Side-chain changes in a nanobody against an anti-sigma factor antagonist

The target is an anti-sigma factor antagonist from Desulfovibrionaceae.

Target sequence: MGAGWKMESSIDKALIKIIGEVDFTGTPELREEMHDFVKNTAGEVQVDLSELDYLDSSGLASLIELRRILSKEGRSVRIIAVTEQVDRLLNLTQVKSLFGVT

Starting nanobody, numbered sequentially along the chain: QVQLQESGGGLVQPGGSLRLSCAASGFTVGDSPMSWVRQAPGEGREWVSDITANGGDTYYADSVKGRFTIARDNVKNTLYLLMDSLKSDDTAVYYCARHEVDVDEATVNQYWGQGTQVTVSS

Predicted starting complex, target first:
């Protein structure tokens, strides 16, 4: 796994939890882990970012890509919790509605 | 081509005021989320302020809240940072940034200016 972050997951809940800090150096591995995990799940994918202290533009792009891929399968992605830094990034980029965040 | 050019920095005494400008070309300032970020010598970059596209909601780091104001002028296609009550800790190179999100291509791009130096001398 990339230094500075880890992913916890639950197949029966289709849940991904990302913990730590994700930047461009960690994003390729995170992207692969998310894509591999969701292949084993059904329905809406839930993403818990409540312990993600830092996310940059590359990390956000990987979440948008995940949403796009799942949408082609008729599935959705929901971000169920965020940190203050992630909330500001989602507000700034105005993508909250893509992930069901209010 | 997207270009951002900061100006308005300079030397100012503590308690003084400055207005930084970020002239934009290649996009309309009101249509993109934009930020001010600063970097003091020997330090990492520190987020200062955000302004969202369209409605223009504004956000500030705690260290500048109440002293700095982010604003934009769509006629001049320029982003501003109005800085009041300047402190020595505000000494830094200030950068403006434009954020571009393309949901269809799943990309998030950032464009940066060259920066403008602000020095608050005691």
């Amino acid at each position: 796994m990339g230094a500075g972050w880890k992913m916890e997951s639950s197949i029966d809940k289709a849940l991904i939890k990302i913990i730590g800090e994700v930047d461009f150096t960690g994003t390729p591995e995170l992207r692969e882990e998310m894509h591999d995990f969701v292949k084993n799940t059904a329905g809406e994918v839930q993403v818990d970012l409540s312990e993600l202290d830092y996310l940059d533009s590359s990390g956000l792009a990987s979440l948008i890509e995940l949403r796009r891929i799942l949408s082609k399968e008729g599935r959705s992605v929901r971000i169920i919790a965020v940190t203050e830094q992630v909330d500001r990034l989602l507000n700034l980029t105005q993508v909250k509605s893509l992930f069901g965040v209010t | 081509q997207v270009q951002l050019q900061e100006s308005g920095g300079g030397l100012v005494q503590p308690g003084g005021s400055l207005r930084l400008s970020c002239a934009a070309s290649g996009f309309t300032v009101g249509d993109s989320p934009m930020s001010w970020v600063r970097q003091a010598p020997g330090e990492g970059r520190e987020w200062v302020s955000d302004i969202t596209a369209n409605g223009g909601d504004t956000y500030y780091a705690d260290s500048v809240k109440g002293r700095f104001t982010i604003a934009r002028d769509n006629v001049k296609n320029t982003l501003y940072l109005l800085m009041d009550s300047l402190k020595s800790d505000d000494t830094a190179v200030y950068y403006c940034a434009r954020h571009e999100v393309d949901v269809d291509e799943a990309t998030v791009n950032q464009y940066w200016g060259q920066g403008t130096q602000v020095t608050v001398s005691s």

All structures and binding effects described here are computed predictions, and none has been measured.

The first variant makes the change Thr52Ser in CDR2 of the starting nanobody, our initial reference. Thr52 only grazes target Asn91, Leu92 and Gln94. Carrying Thr52Ser, the binder is predicted to interact more weakly than the reference does. The variant cannot be placed reliably on the target, so its contacts offer no explanation, though threonine's methyl group may help shape the loop. Thr52 stays.

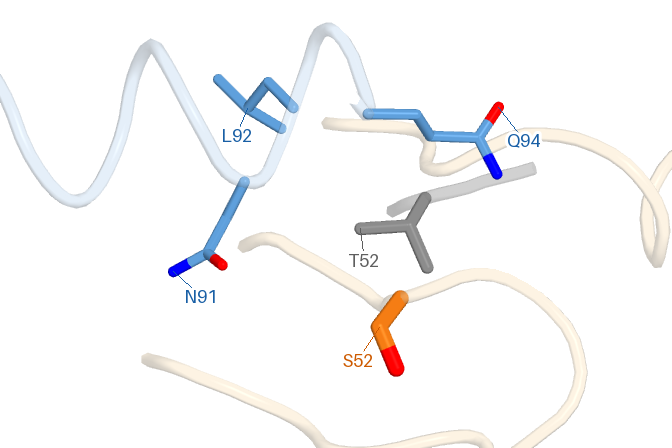
Thr52Ser beside target Asn91, Leu92 and Gln94, with the old side chain gray, the new one orange and target residues blue. Dashes in these pictures mark polar contacts in a single prediction; only those that persist from model to model count as bonds in the text.

Val108Leu alters a CDR3 residue that rests against Ser57, Leu60 and Ala61 on a target helix. Its predicted effect is to reduce target engagement, and valine is kept. No dependable binding geometry emerges, but leucine reaches farther than valine and may be too long to sit so close to the helix.

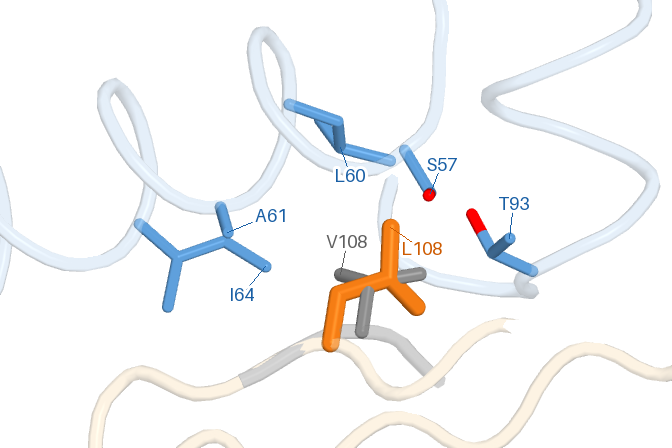
Val108Leu with target Ser57, Leu60, Ala61 and Ile64.

Val101Leu and Ala106Tyr come together in CDR3, where Val101 contacts target Thr93 and Ala106 lies against target Ile64 and Glu65. If tested, this pair is expected to come out behind the reference, so neither is retained. The new contacts are uncertain. Both changes add bulk, which suggests crowding, but either could be responsible.

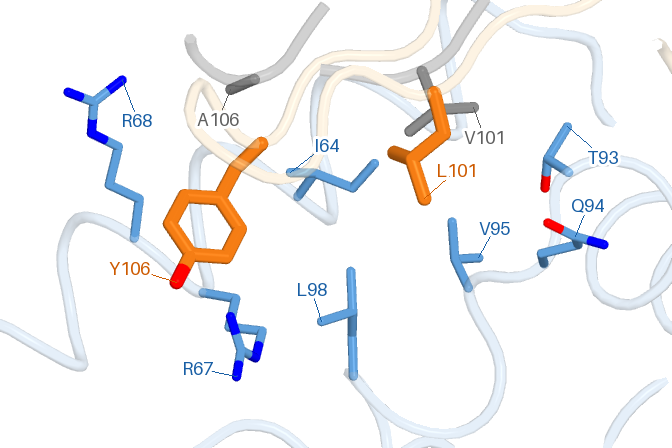
Ala106Tyr and Val101Leu with target Ile64, Arg67, Arg68, Thr93 and Val95.

Gln110Glu replaces an amide with a carboxylate at a CDR3 position touching target Ser57. The prediction classes it as affinity-enhancing, and this variant becomes the reference. Glu110 still touches Ser57 and now forms a hydrogen bond with it, while binder Glu105 gains a backbone hydrogen bond to target Arg68. A carboxylate is a strong acceptor, so it plausibly suits the serine better while occupying nearly the same space.

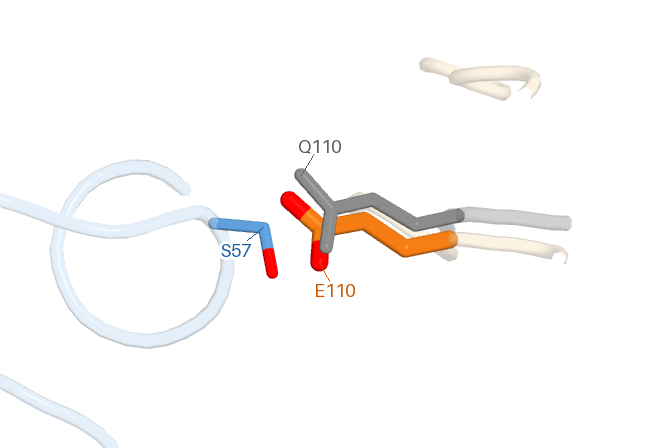
Gln110Glu beside target Ser57.

Val108Ile adds a carbon to the valine facing target Ser57, Leu60 and Ala61. With this change, predicted affinity falls sharply, and Val108 stays. The variant has no trustworthy placement on the target. Isoleucine preserves valine's branching near the backbone, so branching alone seems insufficient, and size is the likelier problem.

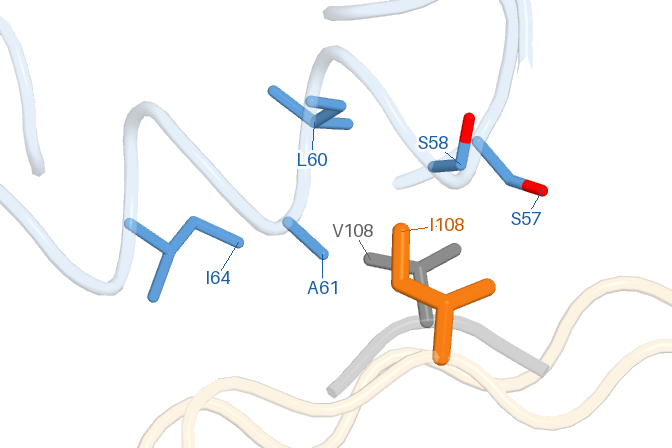
Val108Ile with target Ser57, Leu60, Ala61 and Ile64.

Glu110His puts an imidazole ring in place of the carboxylate that bonds to target Ser57. The variant is predicted to be far less able to bind, and Glu110 is kept. Its contacts cannot be assigned with confidence, but a rigid, mostly neutral ring probably cannot reproduce the hydrogen bond of glutamate.

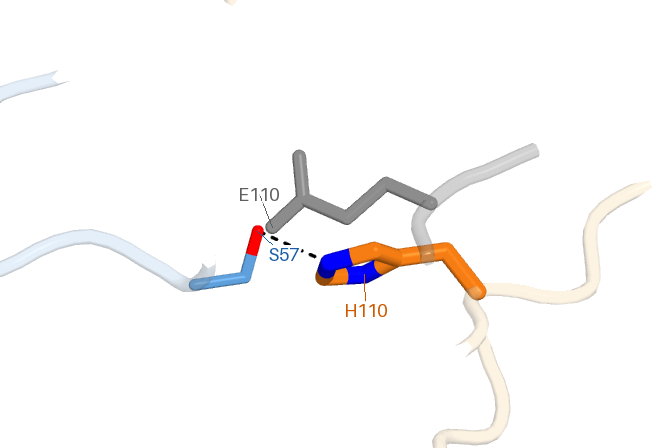
Glu110His beside target Ser57.

Asp50Gln and Ile51Leu change neighbors in CDR2. In the reference, Asp50 forms a salt bridge with target Arg88 and touches Leu92, which Ile51 only brushes. Carrying both changes, the binder forms a weaker predicted interaction, and the pair is dropped.

Gln50 now hydrogen-bonds to the backbone of target Asn91 and Leu92 and touches Gln94, while Leu51 makes no lasting contact. The rest of the interface shifts as well. Binder Pro33 trades target Leu92 for Gln94, binder Trp47 and Val101 pick up target Leu92 and Val95 respectively, and binder Glu105 loses its bond to target Arg68. The new contacts may not repay the loss of the salt bridge, although the two changes cannot be judged separately.

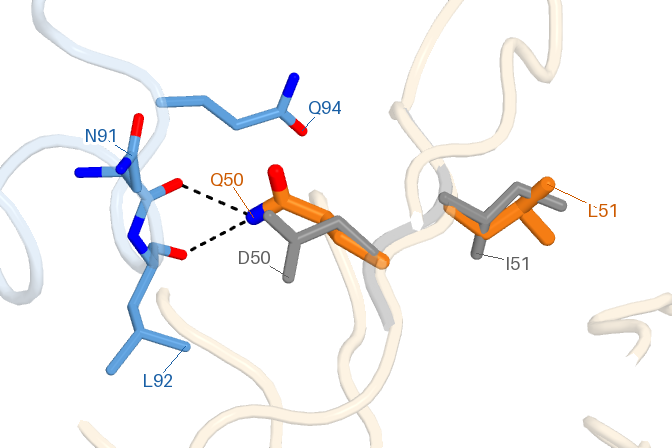
Asp50Gln and Ile51Leu near target Asn91, Leu92 and Gln94, with the old binder laid onto the new pose.

His99Tyr and Asp104Glu are both in CDR3. His99 lies against target Leu92, and Asp104 makes a backbone hydrogen bond to target Arg68. Their computed effect is improved target engagement, and both enter the reference. Tyr99 and Glu104 keep the same partners, so the contacts do not explain the gain. A larger aromatic ring might cover the leucine better, but neither change is tried alone.

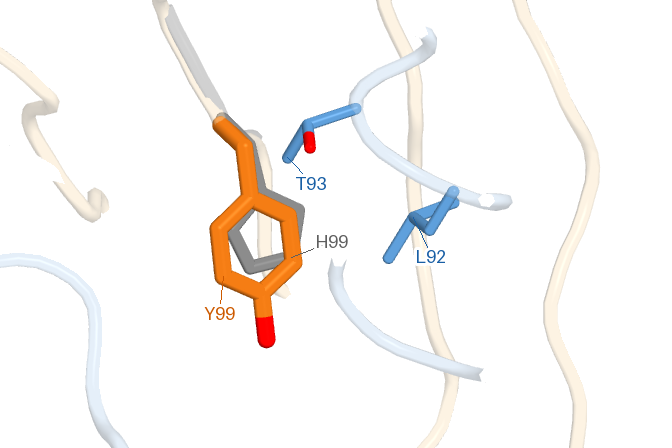
His99Tyr with target Leu92 and Thr93.

Glu110Gln restores the original amide where glutamate now touches target Ser57 and hydrogen-bonds to both its side chain and its backbone. In a test, this variant would be expected to trail the reference, so Glu110 remains. Gln110 makes only glancing contact with the serine and loses the hydrogen bonds. The same preference thus appears in two backgrounds, supporting the inference that the carboxylate matters.

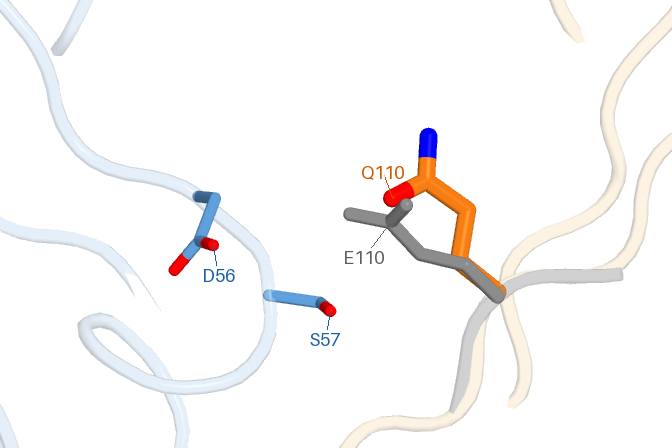
Glu110Gln with target Asp56 and Ser57.

Tyr59Arg changes a CDR2 residue that has no persistent contact with the target. It is classed as affinity-enhancing in the prediction, and Arg59 joins the reference. The arginine lies against target Arg88. Elsewhere, binder Pro33 gains target Gln94, and binder Tyr99 gains target Leu89 and Thr93. Two arginines can stack despite their like charges, and nearby target Asp87 may make a positive charge welcome, though no salt bridge is seen. The benefit may also come from closer seating of the whole interface.

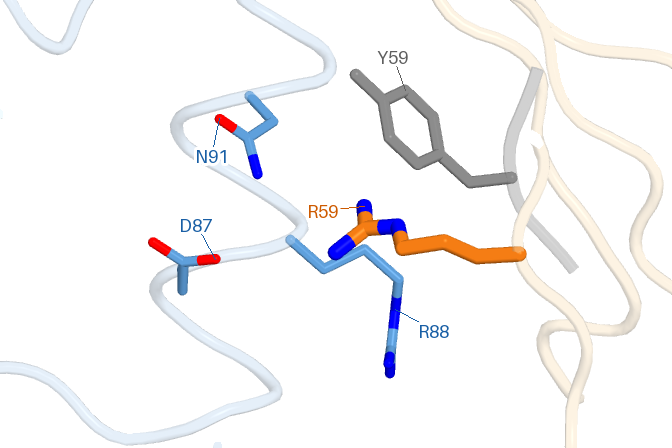
Tyr59Arg with target Asp87, Arg88 and Asn91.

Val101Ile enlarges a CDR3 side chain that now contacts target Thr93 and Val95. With this change, affinity is expected to decrease, and valine is retained. Ile101 touches the same residues, so the contacts give no clear cause. The site may already be filled, leaving the extra carbon nothing useful to do.

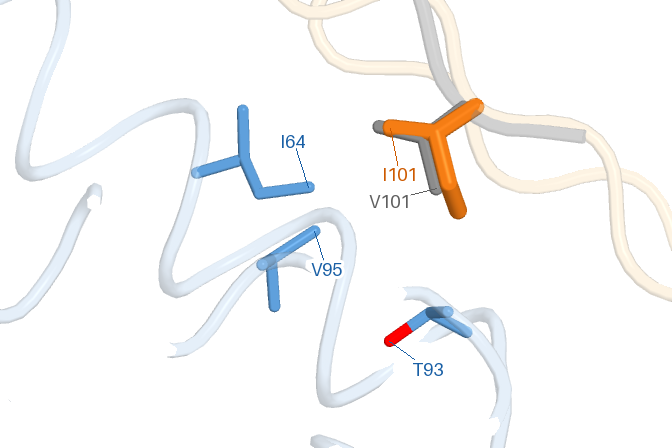
Val101Ile with target Ile64, Thr93 and Val95.

The next variant combines Arg59Tyr with Val101Ile, changing the arginine that lies against target Arg88 and the valine that meets target Thr93 and Val95. It is predicted to leave the binder less able to bind, and the reference stands. Tyr59 merely skims target Asn91, and Ile101 keeps only Thr93. Binder Thr52 gains target Gln94, but the Pro33 and Tyr99 contacts that arrived with Arg59 disappear. This fits the idea that Arg59 helps seat other residues, although each change is also unfavorable when compared singly.

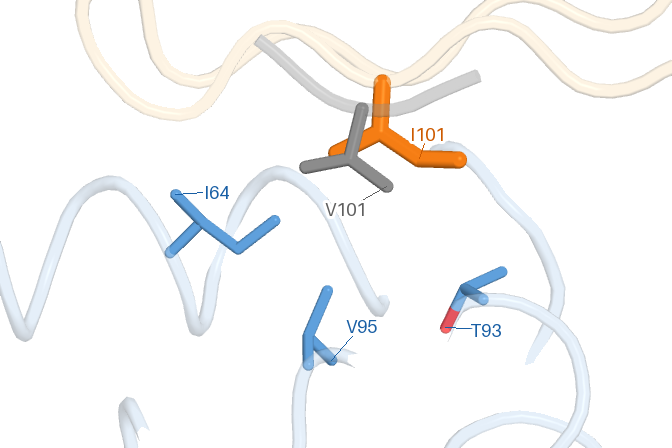
Val101Ile, from the variant that also carries Arg59Tyr, with target Ile64, Thr93 and Val95.

Val108His brings a polar ring to the position against target Ser57, Leu60 and Ala61. Carrying it, the binder has a far weaker modelled interaction than the reference, and the change is discarded. No reliable arrangement of the complex is found. Leucine, isoleucine and histidine are all larger than valine, so limited room is the simplest reading of all three results.

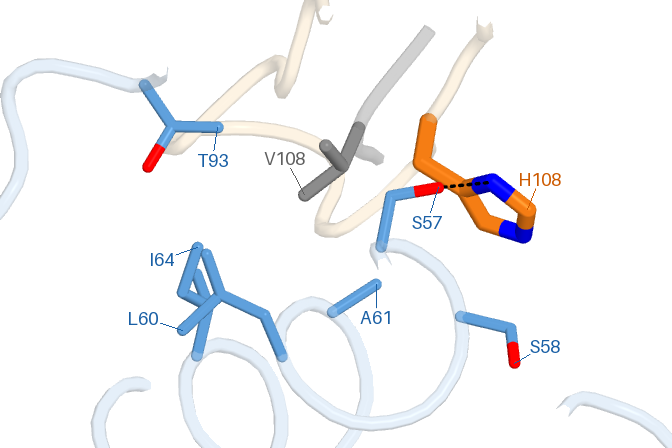
Val108His with target Ser57, Leu60, Ala61 and Ile64.

Asp31Gly in CDR1 is paired with Val101Leu. Asp31 lightly touches target Gln94, while Val101 sits against target Thr93 and Val95. The predicted effect is greatly reduced engagement, and neither change is kept. Gly31 has no stable contact, and Leu101 holds Thr93 but loses Val95. Target Gln94 passes from binder Pro33 to Thr52, and binder Asp57 gains a hydrogen bond to target Asn91. Leucine may fit poorly and glycine may loosen CDR1, but their shares of the loss are unknown.

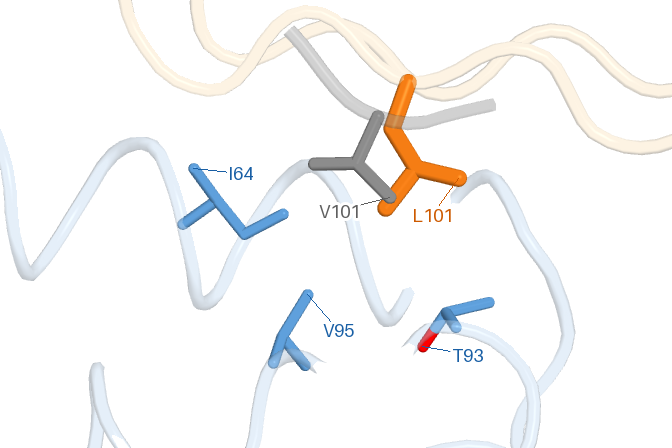
Val101Leu with target Ile64, Thr93 and Val95.

Ala106Gly and Glu110Arg remove the methyl group lying against target Ile64 and Glu65 and reverse the charge of the residue bonded to target Ser57. If tested, the pair is expected to fall far behind the reference, which is unchanged. Gly106 only grazes target Ala61 and Ile64, and Arg110 finds no lasting partner. Lost packing and lost hydrogen bonding could both contribute.

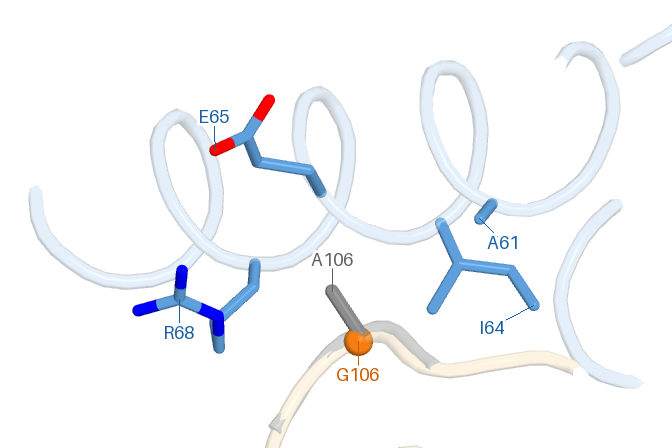
Ala106Gly with target Ala61, Ile64, Glu65 and Arg68.

Gly30Arg comes with Arg59Tyr. Gly30 in CDR1 has no regular contact with the target, whereas Arg59 rests against target Arg88. The prediction classes the pair as affinity-reducing, and it is set aside. Neither new residue engages the target consistently. Losing Arg59 is a plausible cause, given the earlier single change there, but an effect of Arg30 on loop shape cannot be excluded.

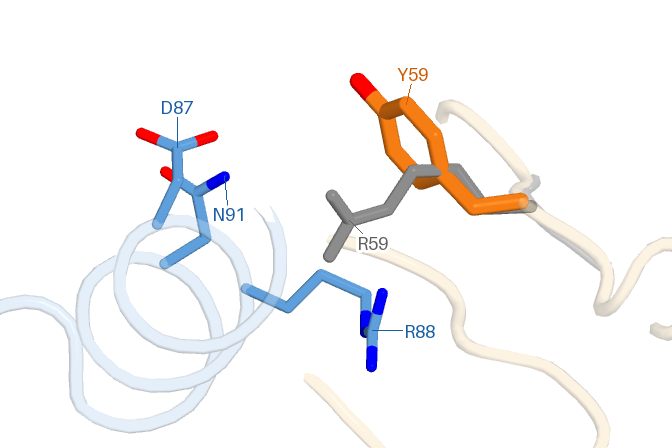
Arg59Tyr with target Asp87, Arg88 and Asn91.

The best design overall carries Tyr59Arg, His99Tyr, Asp104Glu and Gln110Glu. It is predicted to bind far better than the starting nanobody, and its interface is modelled with confidence.

Final sequence: QVQLQESGGGLVQPGGSLRLSCAASGFTVGDSPMSWVRQAPGEGREWVSDITANGGDTRYADSVKGRFTIARDNVKNTLYLLMDSLKSDDTAVYYCARYEVDVEEATVNEYWGQGTQVTVSS

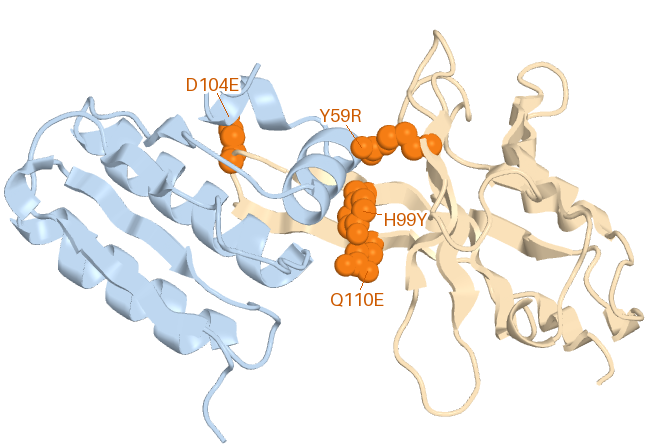
The whole final complex, with the target pale blue, the binder pale orange and side chains that differ from the start shown as orange spheres.

The predictions favor a binder whose CDR3 lays compact nonpolar side chains against the target's helices. Binder Val108 meets target Ser57, Leu60 and Ala61, Ala106 meets target Ile64 and Glu65, Val101 meets target Thr93 and Val95, and Val103, which is never varied, meets target Leu98. Target Leu92 is another focus, surrounded by binder Pro33, Ser35, Asp50 and Tyr99.

Around this core, the predictions favor glutamate at binder position 110 to hydrogen-bond with target Ser57, and arginine at 59, which joins framework Trp47 against target Arg88. Both preferences rest on single changes. Tyrosine at 99 and glutamate at 104, with its backbone hydrogen bond to target Arg68, are supported only as a pair.

The predictions argue against enlarging Val108 or Val101, giving up the carboxylate at 110, returning to tyrosine at 59, or trimming Thr52 to serine. Replacing Ala106 or Asp50 also looks unfavorable, though that evidence comes only from combined changes. On this target, a close fit in the nonpolar core appears to count for more than added bulk.